# A minibinder against a Cohnella HTH LytTR-type domain-containing protein

Target sequence: MSFITLLDRNGKPVVIEMNDVLSVTSTSDGPVFHTRVGQLYYPTTLEELQTAYSVAGFERLDRTNLVNLNQVQAFDQKARRVYFDNPWDKESKFATVSEANVHKVEHLTKEETAAYKPARKPLFGRF

Starting binder sequence: HLSPKERIRRMRKKKKLKRLAQLARVIAQVKKEIAEFGDGMAKRQLKFLQDLYKGLKAEVDAE

Structure prediction before any mutation:
């Protein structure tokens, strides 16, 4: 279990679990962390964060984001969006994926090839 | 009265000082977490923040 210290909108430190961080987006006022407890802030650039947190499973999926792949649950290939819940709906949080970065998340759409159950029951293995 | 160039320079320094204050707050909290839990991610976060603080402080001091 890993923790990260971020800032709230008033500049006060807030400690959350790393798994509560879904994505980070760049804004004119700096990066915004989209977390399961709301929007939090950090006095860094997106590039600095990418360098620091690549080993924690954060990946660039679009020009202005950094996404926690450990929290991605689904990829909508048609819309090129990742979602952090499955099932998802139009109100669900998402992050965008550029065409160049689809390969980083296309395994989450392998369900289309696994959408069919095997035509036959497994005949192997002991129970 | 400050020239436009001097006004821009003062505003940029103010932003750097604000960023230094924010870094100091996060660093202090991360040190507390390391003392309580010893989390390896918190130690990595601390090193990252301290390096940023040192660099930004040097920029401010050079102005």
């Amino acid at each position: 279990m890993s923790f990260i210290t971020l800032l709230d909108r008033n500049g006060k430190p807030v400690v959350i679990e790393m798994n509560d961080v879904l994505s980070v987006t760049s804004t004119s006022d700096g990066p915004v962390f989209h977390t399961r407890v709301g929007q939090l802030y950090y006095p860094t650039t997106l590039e600095e964060l990418q360098t620091a947190y690549s080993v924690a499973g954060f990946e660039r999926l679009d020009r202005t984001n950094l996404v926690n792949l450990n929290q991605v649950q689904a990829f909508d290939q048609k819309a090129r969006r990742v979602y952090f819940d499955n099932p998802w709906d139009k109100e669900s949080k998402f992050a965008t994926v550029s065409e160049a970065n689809v390969h980083k998340v296309e395994h989450l759409t392998k369900e289309e090839t696994a959408a069919y159950k095997p035509a036959r029951k497994p005949l192997f293995g002991r129970f | 009265h400050l020239s436009p160039k001097e006004r821009i320079r003062r505003m940029r320094k103010k932003k750097k000082l604000k960023r230094l204050a924010q870094l100091a707050r996060v660093i202090a909290q991360v040190k507390k977490e390391i003392a309580e839990f010893g989390d390896g991610m918190a130690k990595r976060q601390l090193k990252f923040l301290q390096d940023l603080y040192k660099g930004l402080k040097a920029e401010v001091d050079a102005e």

The site on this Cohnella protein combined strand residues, including Phe3, Thr5, Leu7 and Val15, with the Tyr42–Thr44 loop and a helix bearing Glu48, Ala52 and Tyr53. The 63-residue binder laid its first helix across the strands and target Pro43. Its connecting loop passed target Phe3, and its second helix met the target's N-terminal segment, loop and helix.

The effect of each substitution was inferred from predicted complexes, so structures and outcomes alike were computed rather than measured. Each mutant was built on and compared with the template, the best design up to that point.

## Polar contacts and the edges of the site

Against the target, the Gln22Lys/Gln45Met form was predicted to perform far worse than the template. Binder Gln22 had rested against target Leu7 and Pro43, while binder Gln45, in the second helix, had hydrogen-bonded to target Tyr42 and the Thr5 backbone. Methionine cannot replace those bonds, a plausible cause, although the mutant had no reliable pose to inspect.

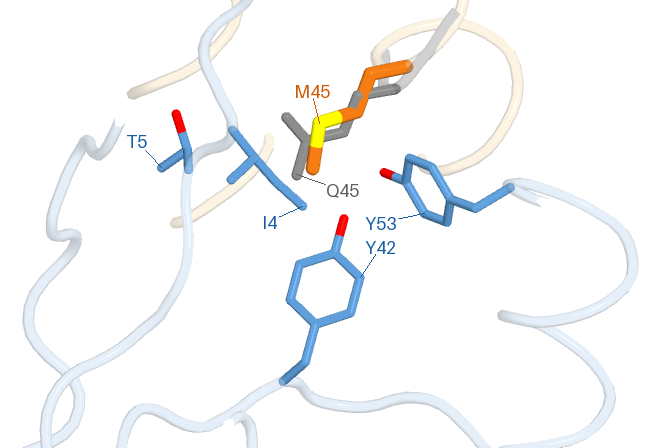
Gln45Met overlaid on the template's pose near target Thr5 and Tyr42, with the old side chain gray, the new one orange and target residues blue. Dashes in these pictures mark polar contacts in a single prediction; the text follows the consensus of the predictions, so the two can differ.

The Arg25Ile/Phe48Glu variant also performed far worse in the prediction, and could not be placed with confidence. Binder Arg25 had only grazed target Gly11 and Pro13, whereas binder Phe48 had lain against target Thr44, Glu48 and Ala52. Replacing that ring with a carboxylate probably sacrificed packing and brought like charges together.

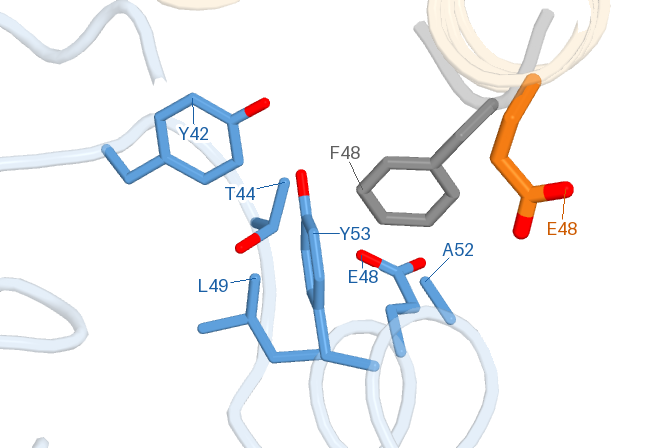
Phe48Glu overlaid on the template's pose, beside target Thr44, Glu48 and Ala52.

Per the model, Glu33Gln with Asp39Asn probably did not alter affinity for the target. Binder Gln33 kept the hydrogen bond to target Thr5 and the packing against Val15. In the binder's loop, Asn39 lost the bond to the target's Phe3 backbone. Neither that bond nor the negative charges seemed essential, and the template stayed unchanged.

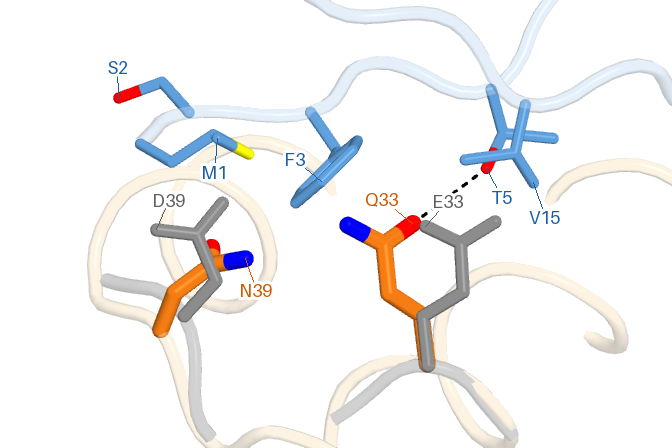
Glu33Gln and Asp39Asn with target Met1, Phe3, Thr5 and Val15.

The Leu23Met/Arg25Ser form was predicted to perform far better than the template, and replaced it. In the binder's first helix, Met23 leaned on target Pro43 as leucine had, and Ser25, like arginine, only skimmed target Gly11 and Pro13. Elsewhere, binder Phe48 gained contact with target Tyr53, while binder Arg19 lost its packing against target Pro43 and binder Glu33 its hydrogen bond to target Thr5. These shifts did not readily explain so large a gain, and neither substitution could be credited alone.

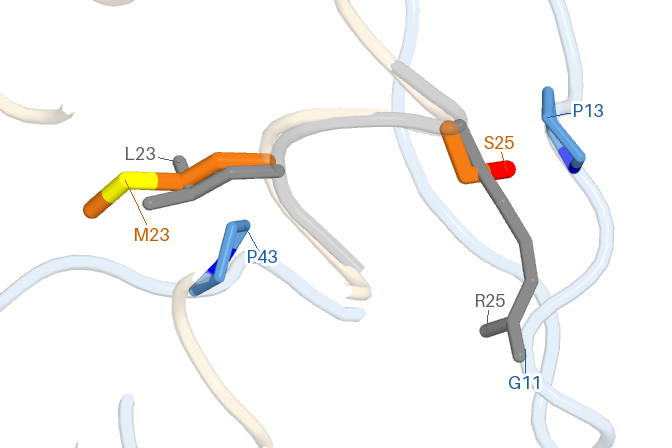
Leu23Met and Arg25Ser with target Gly11, Pro13 and Pro43.

## Around the target's Tyr42 loop and adjoining helix

As modelled, the Ser25His/Leu49Phe variant performed far worse than the new template. Binder His25 settled against target Pro13, and binder Phe49 extended beyond target Tyr42, the leucine's partner, to Pro43 and Thr44. However, the neighbouring binder Phe48 lost touch with the target's Leu49 and Tyr53. The added ring may have disturbed more valuable packing than it supplied.

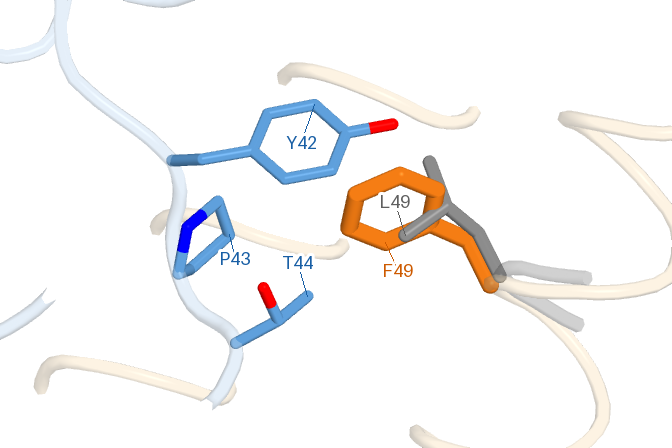
Binder Leu49Phe against target Tyr42, Pro43 and Thr44.

Per the model, Leu49Met with Leu52Thr probably lowered affinity sharply. No dependable pose emerged. In the template, binder Leu49 had covered target Tyr42, and binder Leu52 had met target Thr44 and Glu48. Threonine is shorter, more polar and less suited to a helix, and methionine is more flexible, so either could have loosened this face.

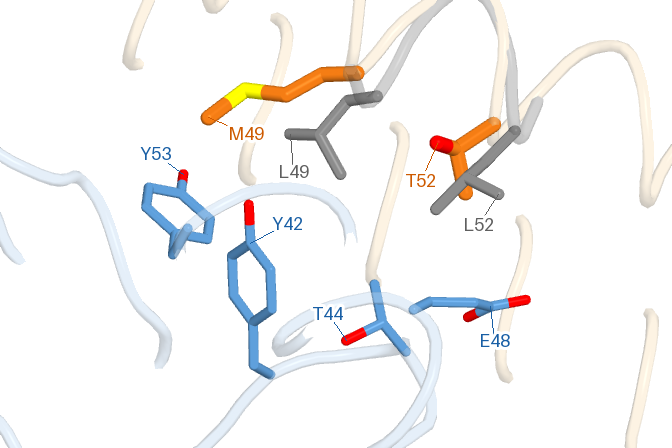
Binder Leu49Met and Leu52Thr overlaid on the template's pose, near target Tyr42, Thr44 and Glu48.

The Arg19Asp/Arg44Glu form was computed to perform far worse than the template, with its placement uncertain. Binder Arg19 had hydrogen-bonded to the target's Pro43 backbone and formed a salt bridge with its Glu48, while binder Arg44 had merely brushed target Val55. Both charges were reversed, and repulsion between the new aspartate and target Glu48 was one possible cost.

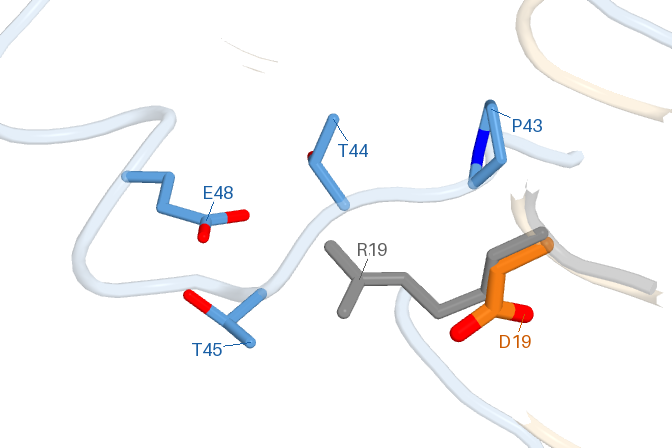
Arg19Asp overlaid on the template's pose, near target Pro43 and Glu48.

Against the target, the Gln45Ser/Phe48Trp variant performed far worse in the model, which found no convincing pose. Serine was probably too short to reach target Thr5 and Tyr42 as glutamine had. Tryptophan may also have been too bulky for the space that binder Phe48 filled between the target's loop and helix.

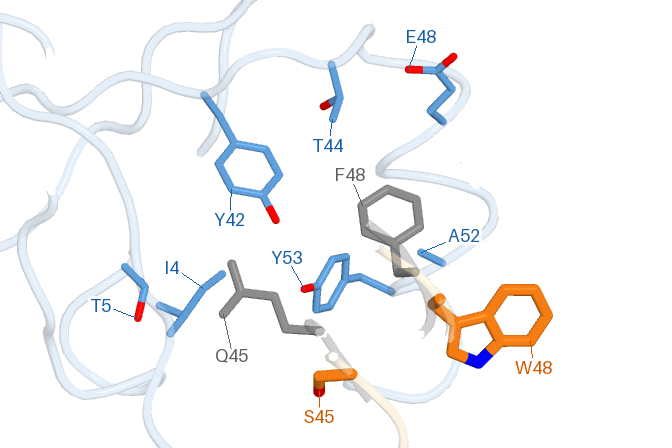
Gln45Ser and Phe48Trp overlaid on the template's pose, among target Thr5, Tyr42, Ala52 and Tyr53.

According to the prediction, Asp39Ile with Phe48His probably reduced affinity greatly. Binder Ile39 could not keep the hydrogen bond to the target's Phe3 backbone. Binder His48 bonded to the target's Glu48 backbone and still met Ala52, but gave up the broad packing across target Tyr42, Thr44, Leu49 and Tyr53. Binder Glu33 regained its bond to target Thr5, and binder Gln29 left target Val15. Since Asp39Asn had shed the same backbone bond without evident cost, the smaller, polar ring was the likelier cause.

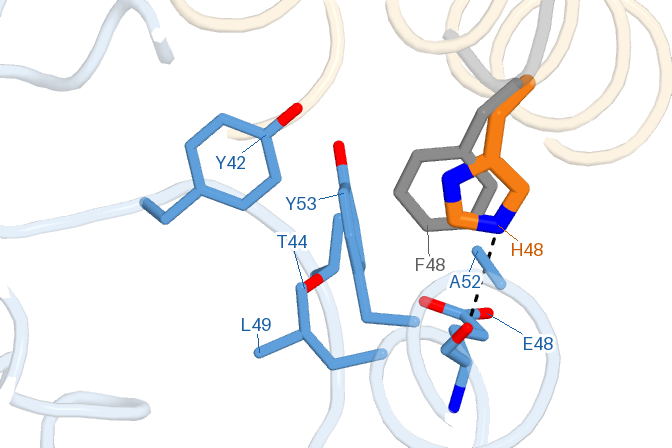
Phe48His among target Tyr42, Thr44, Glu48, Leu49, Ala52 and Tyr53.

## The target's strands and their flanks

The Glu33Val/Arg44Phe form was predicted to perform better than the template, and both substitutions were carried forward. Binder Val33 kept the glutamate's contact with target Val15 and added Phe3. Binder Phe44 lay against target Ala52 and Tyr53, where arginine had hardly engaged the target. Binder Phe37 and Asp39 also gained packing against target Phe3, as did binder Gln45 against target Ile4. Nonpolar side chains appeared to suit these largely hydrophobic patches, though their separate contributions remained unknown.

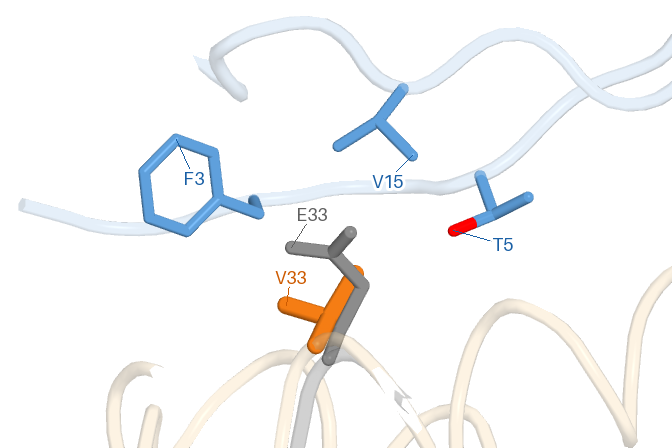
Glu33Val beside target Phe3, Thr5 and Val15.

Per the model, Met23Ser with Gln45Met probably lowered affinity by a wide margin. The complex could not be modelled reliably. Serine offered less surface to target Pro43 than binder Met23 had, and methionine at binder position 45 again lacked the polar tip that had bonded to target Thr5 and Tyr42.

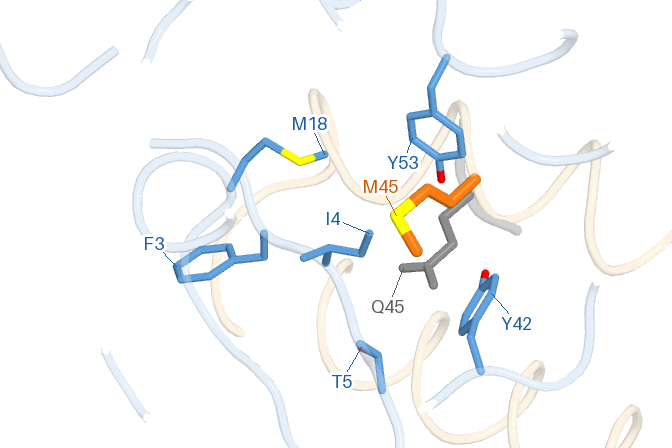
Gln45Met overlaid on the template's pose, near target Ile4, Thr5 and Tyr42.

The Arg19Asn/Val33Ile form was predicted to perform on a par with the template, and was not adopted. Binder Ile33 touched target Phe3 and Val15 just as valine had. Binder Asn19 rested on target Pro43, without arginine's backbone hydrogen bond or its salt bridge to target Glu48. Those interactions therefore looked dispensable, unless isoleucine had offset their loss.

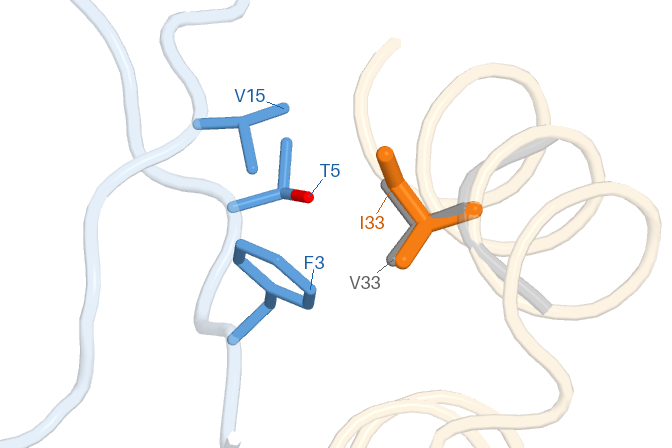
Val33Ile beside target Phe3, Thr5 and Val15.

In the prediction, the Arg19Pro/Gln45Tyr variant performed far worse than the template and had no trustworthy pose. Beyond removing the arginine's links to target Pro43 and Glu48, proline may have distorted the binder's first helix. Tyrosine was probably too large and rigid to reproduce the glutamine's bonds to target Thr5 and Tyr42.

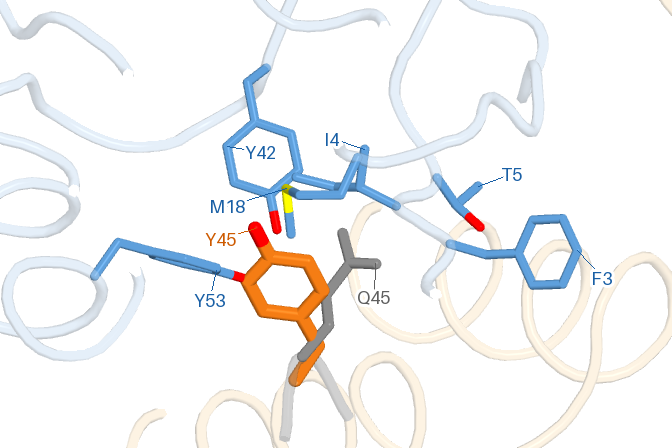
Gln45Tyr overlaid on the template's pose, near target Ile4, Thr5, Tyr42 and Tyr53.

By the model's account, Val26Asn with Gln45Ile probably weakened affinity severely, leaving the binder's position unresolved. Binder Val26 had nestled against target Thr5 and Leu7, and binder Gln45 had bonded to target Thr5 and Tyr42. The mutant put a polar group at a packing position and a hydrocarbon at a hydrogen-bonding one, and either mismatch could have been responsible.

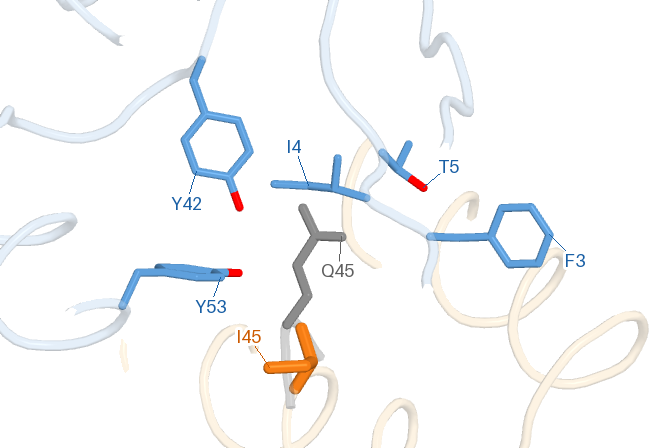
Gln45Ile overlaid on the template's pose, near target Ile4, Thr5 and Tyr42.

The Val30Thr/Gln45Glu form was computed to perform about as well as the template, which was retained. Binder Thr30 hydrogen-bonded to target Thr5, where valine had simply packed. Binder Glu45 preserved the glutamine's packing and its bonds to target Tyr42 and the Thr5 backbone, though binder Phe48 slipped off target Tyr42. Glutamate closely matches glutamine in shape, suggesting that reach and a polar tip were what mattered here.

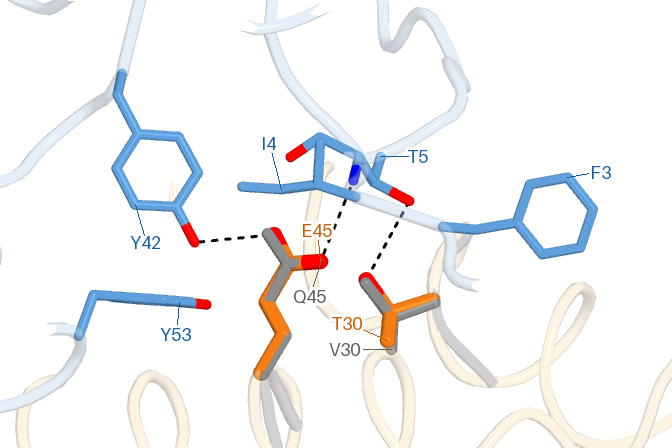
Val30Thr and Gln45Glu with target Ile4, Thr5 and Tyr42.

## The nonpolar face of the binder's second helix

As modelled, the Phe44Val/Leu49Arg variant performed far worse than the template, with no well-defined pose. Valine probably could not span target Ala52 and Tyr53 as binder Phe44 had. Arginine would have brought a long, charged side chain to the spot where binder Leu49 had fitted against target Tyr42.

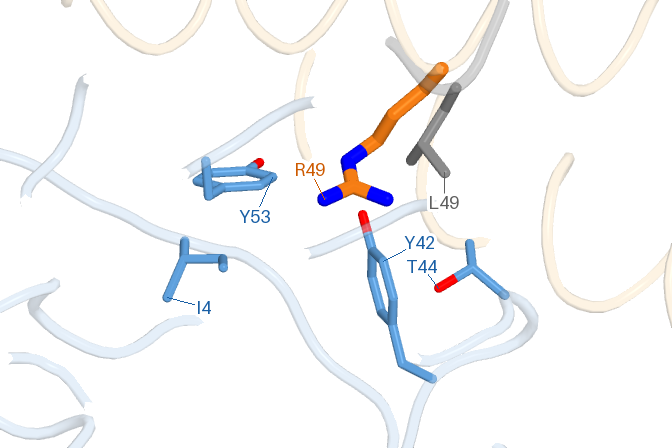
Binder Leu49Arg overlaid on the template's pose, near target Tyr42 and Thr44.

Per the model, Met41Arg with Leu49Phe probably lowered affinity steeply. Binder Arg41 kept the methionine's contact with target Ser2 but lost the hydrophobic one with Met18. Binder Phe49 again spread from target Tyr42 to Pro43 and Thr44, while binder Phe48 parted from target Leu49 and binder Gln45 from target Ile4. Both mutants carrying Leu49Phe thus disturbed neighbouring packing, which hinted at crowding, although that substitution was never tested alone.

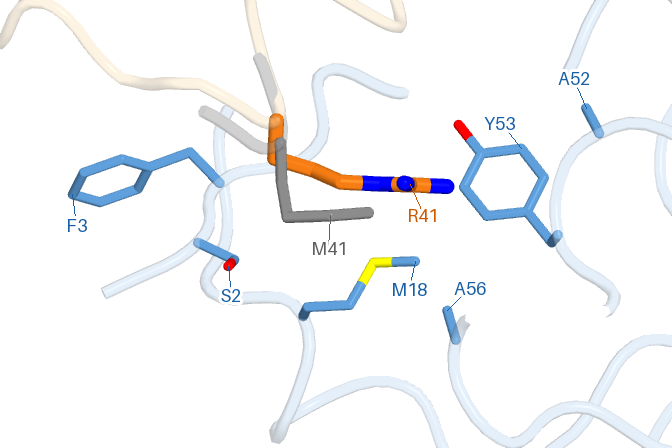
Met41Arg near target Ser2, Phe3, Met18 and Tyr53.

## The interface as a whole

The best design was the Glu33Val/Arg44Phe mutant, which also carried Leu23Met and Arg25Ser. It ranked far above the starting binder, and its interface was predicted with confidence.

Final binder sequence: HLSPKERIRRMRKKKKLKRLAQMASVIAQVKKVIAEFGDGMAKFQLKFLQDLYKGLKAEVDAE

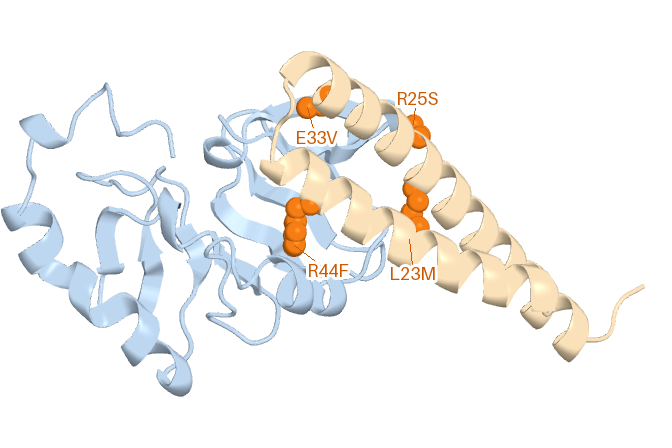
The whole final complex, with the target pale blue, the binder pale orange and side chains that differ from the start as orange spheres.

In the binder's second helix, the predictions favored glutamine or glutamate at position 45, reaching target Tyr42 and the Thr5 backbone, and phenylalanine at 48, between the target's loop and helix. Around these, they favored nonpolar binder residues: Met41, Phe44, Leu49 and Leu52. In the first helix, they favored Met23 together with Ser25, and valine or isoleucine at 33 against target Phe3 and Val15, with binder Gln22 and Val26 retained. Binder position 19 accepted arginine or asparagine, and position 30 valine or threonine.

Because substitutions always came in pairs, each preference remained an inference. On the binder, the predictions disfavored nonpolar, short or aromatic residues at 45, charged, polar or larger ones at 48, replacement of the leucines at 49 and 52, and aspartate or proline at 19.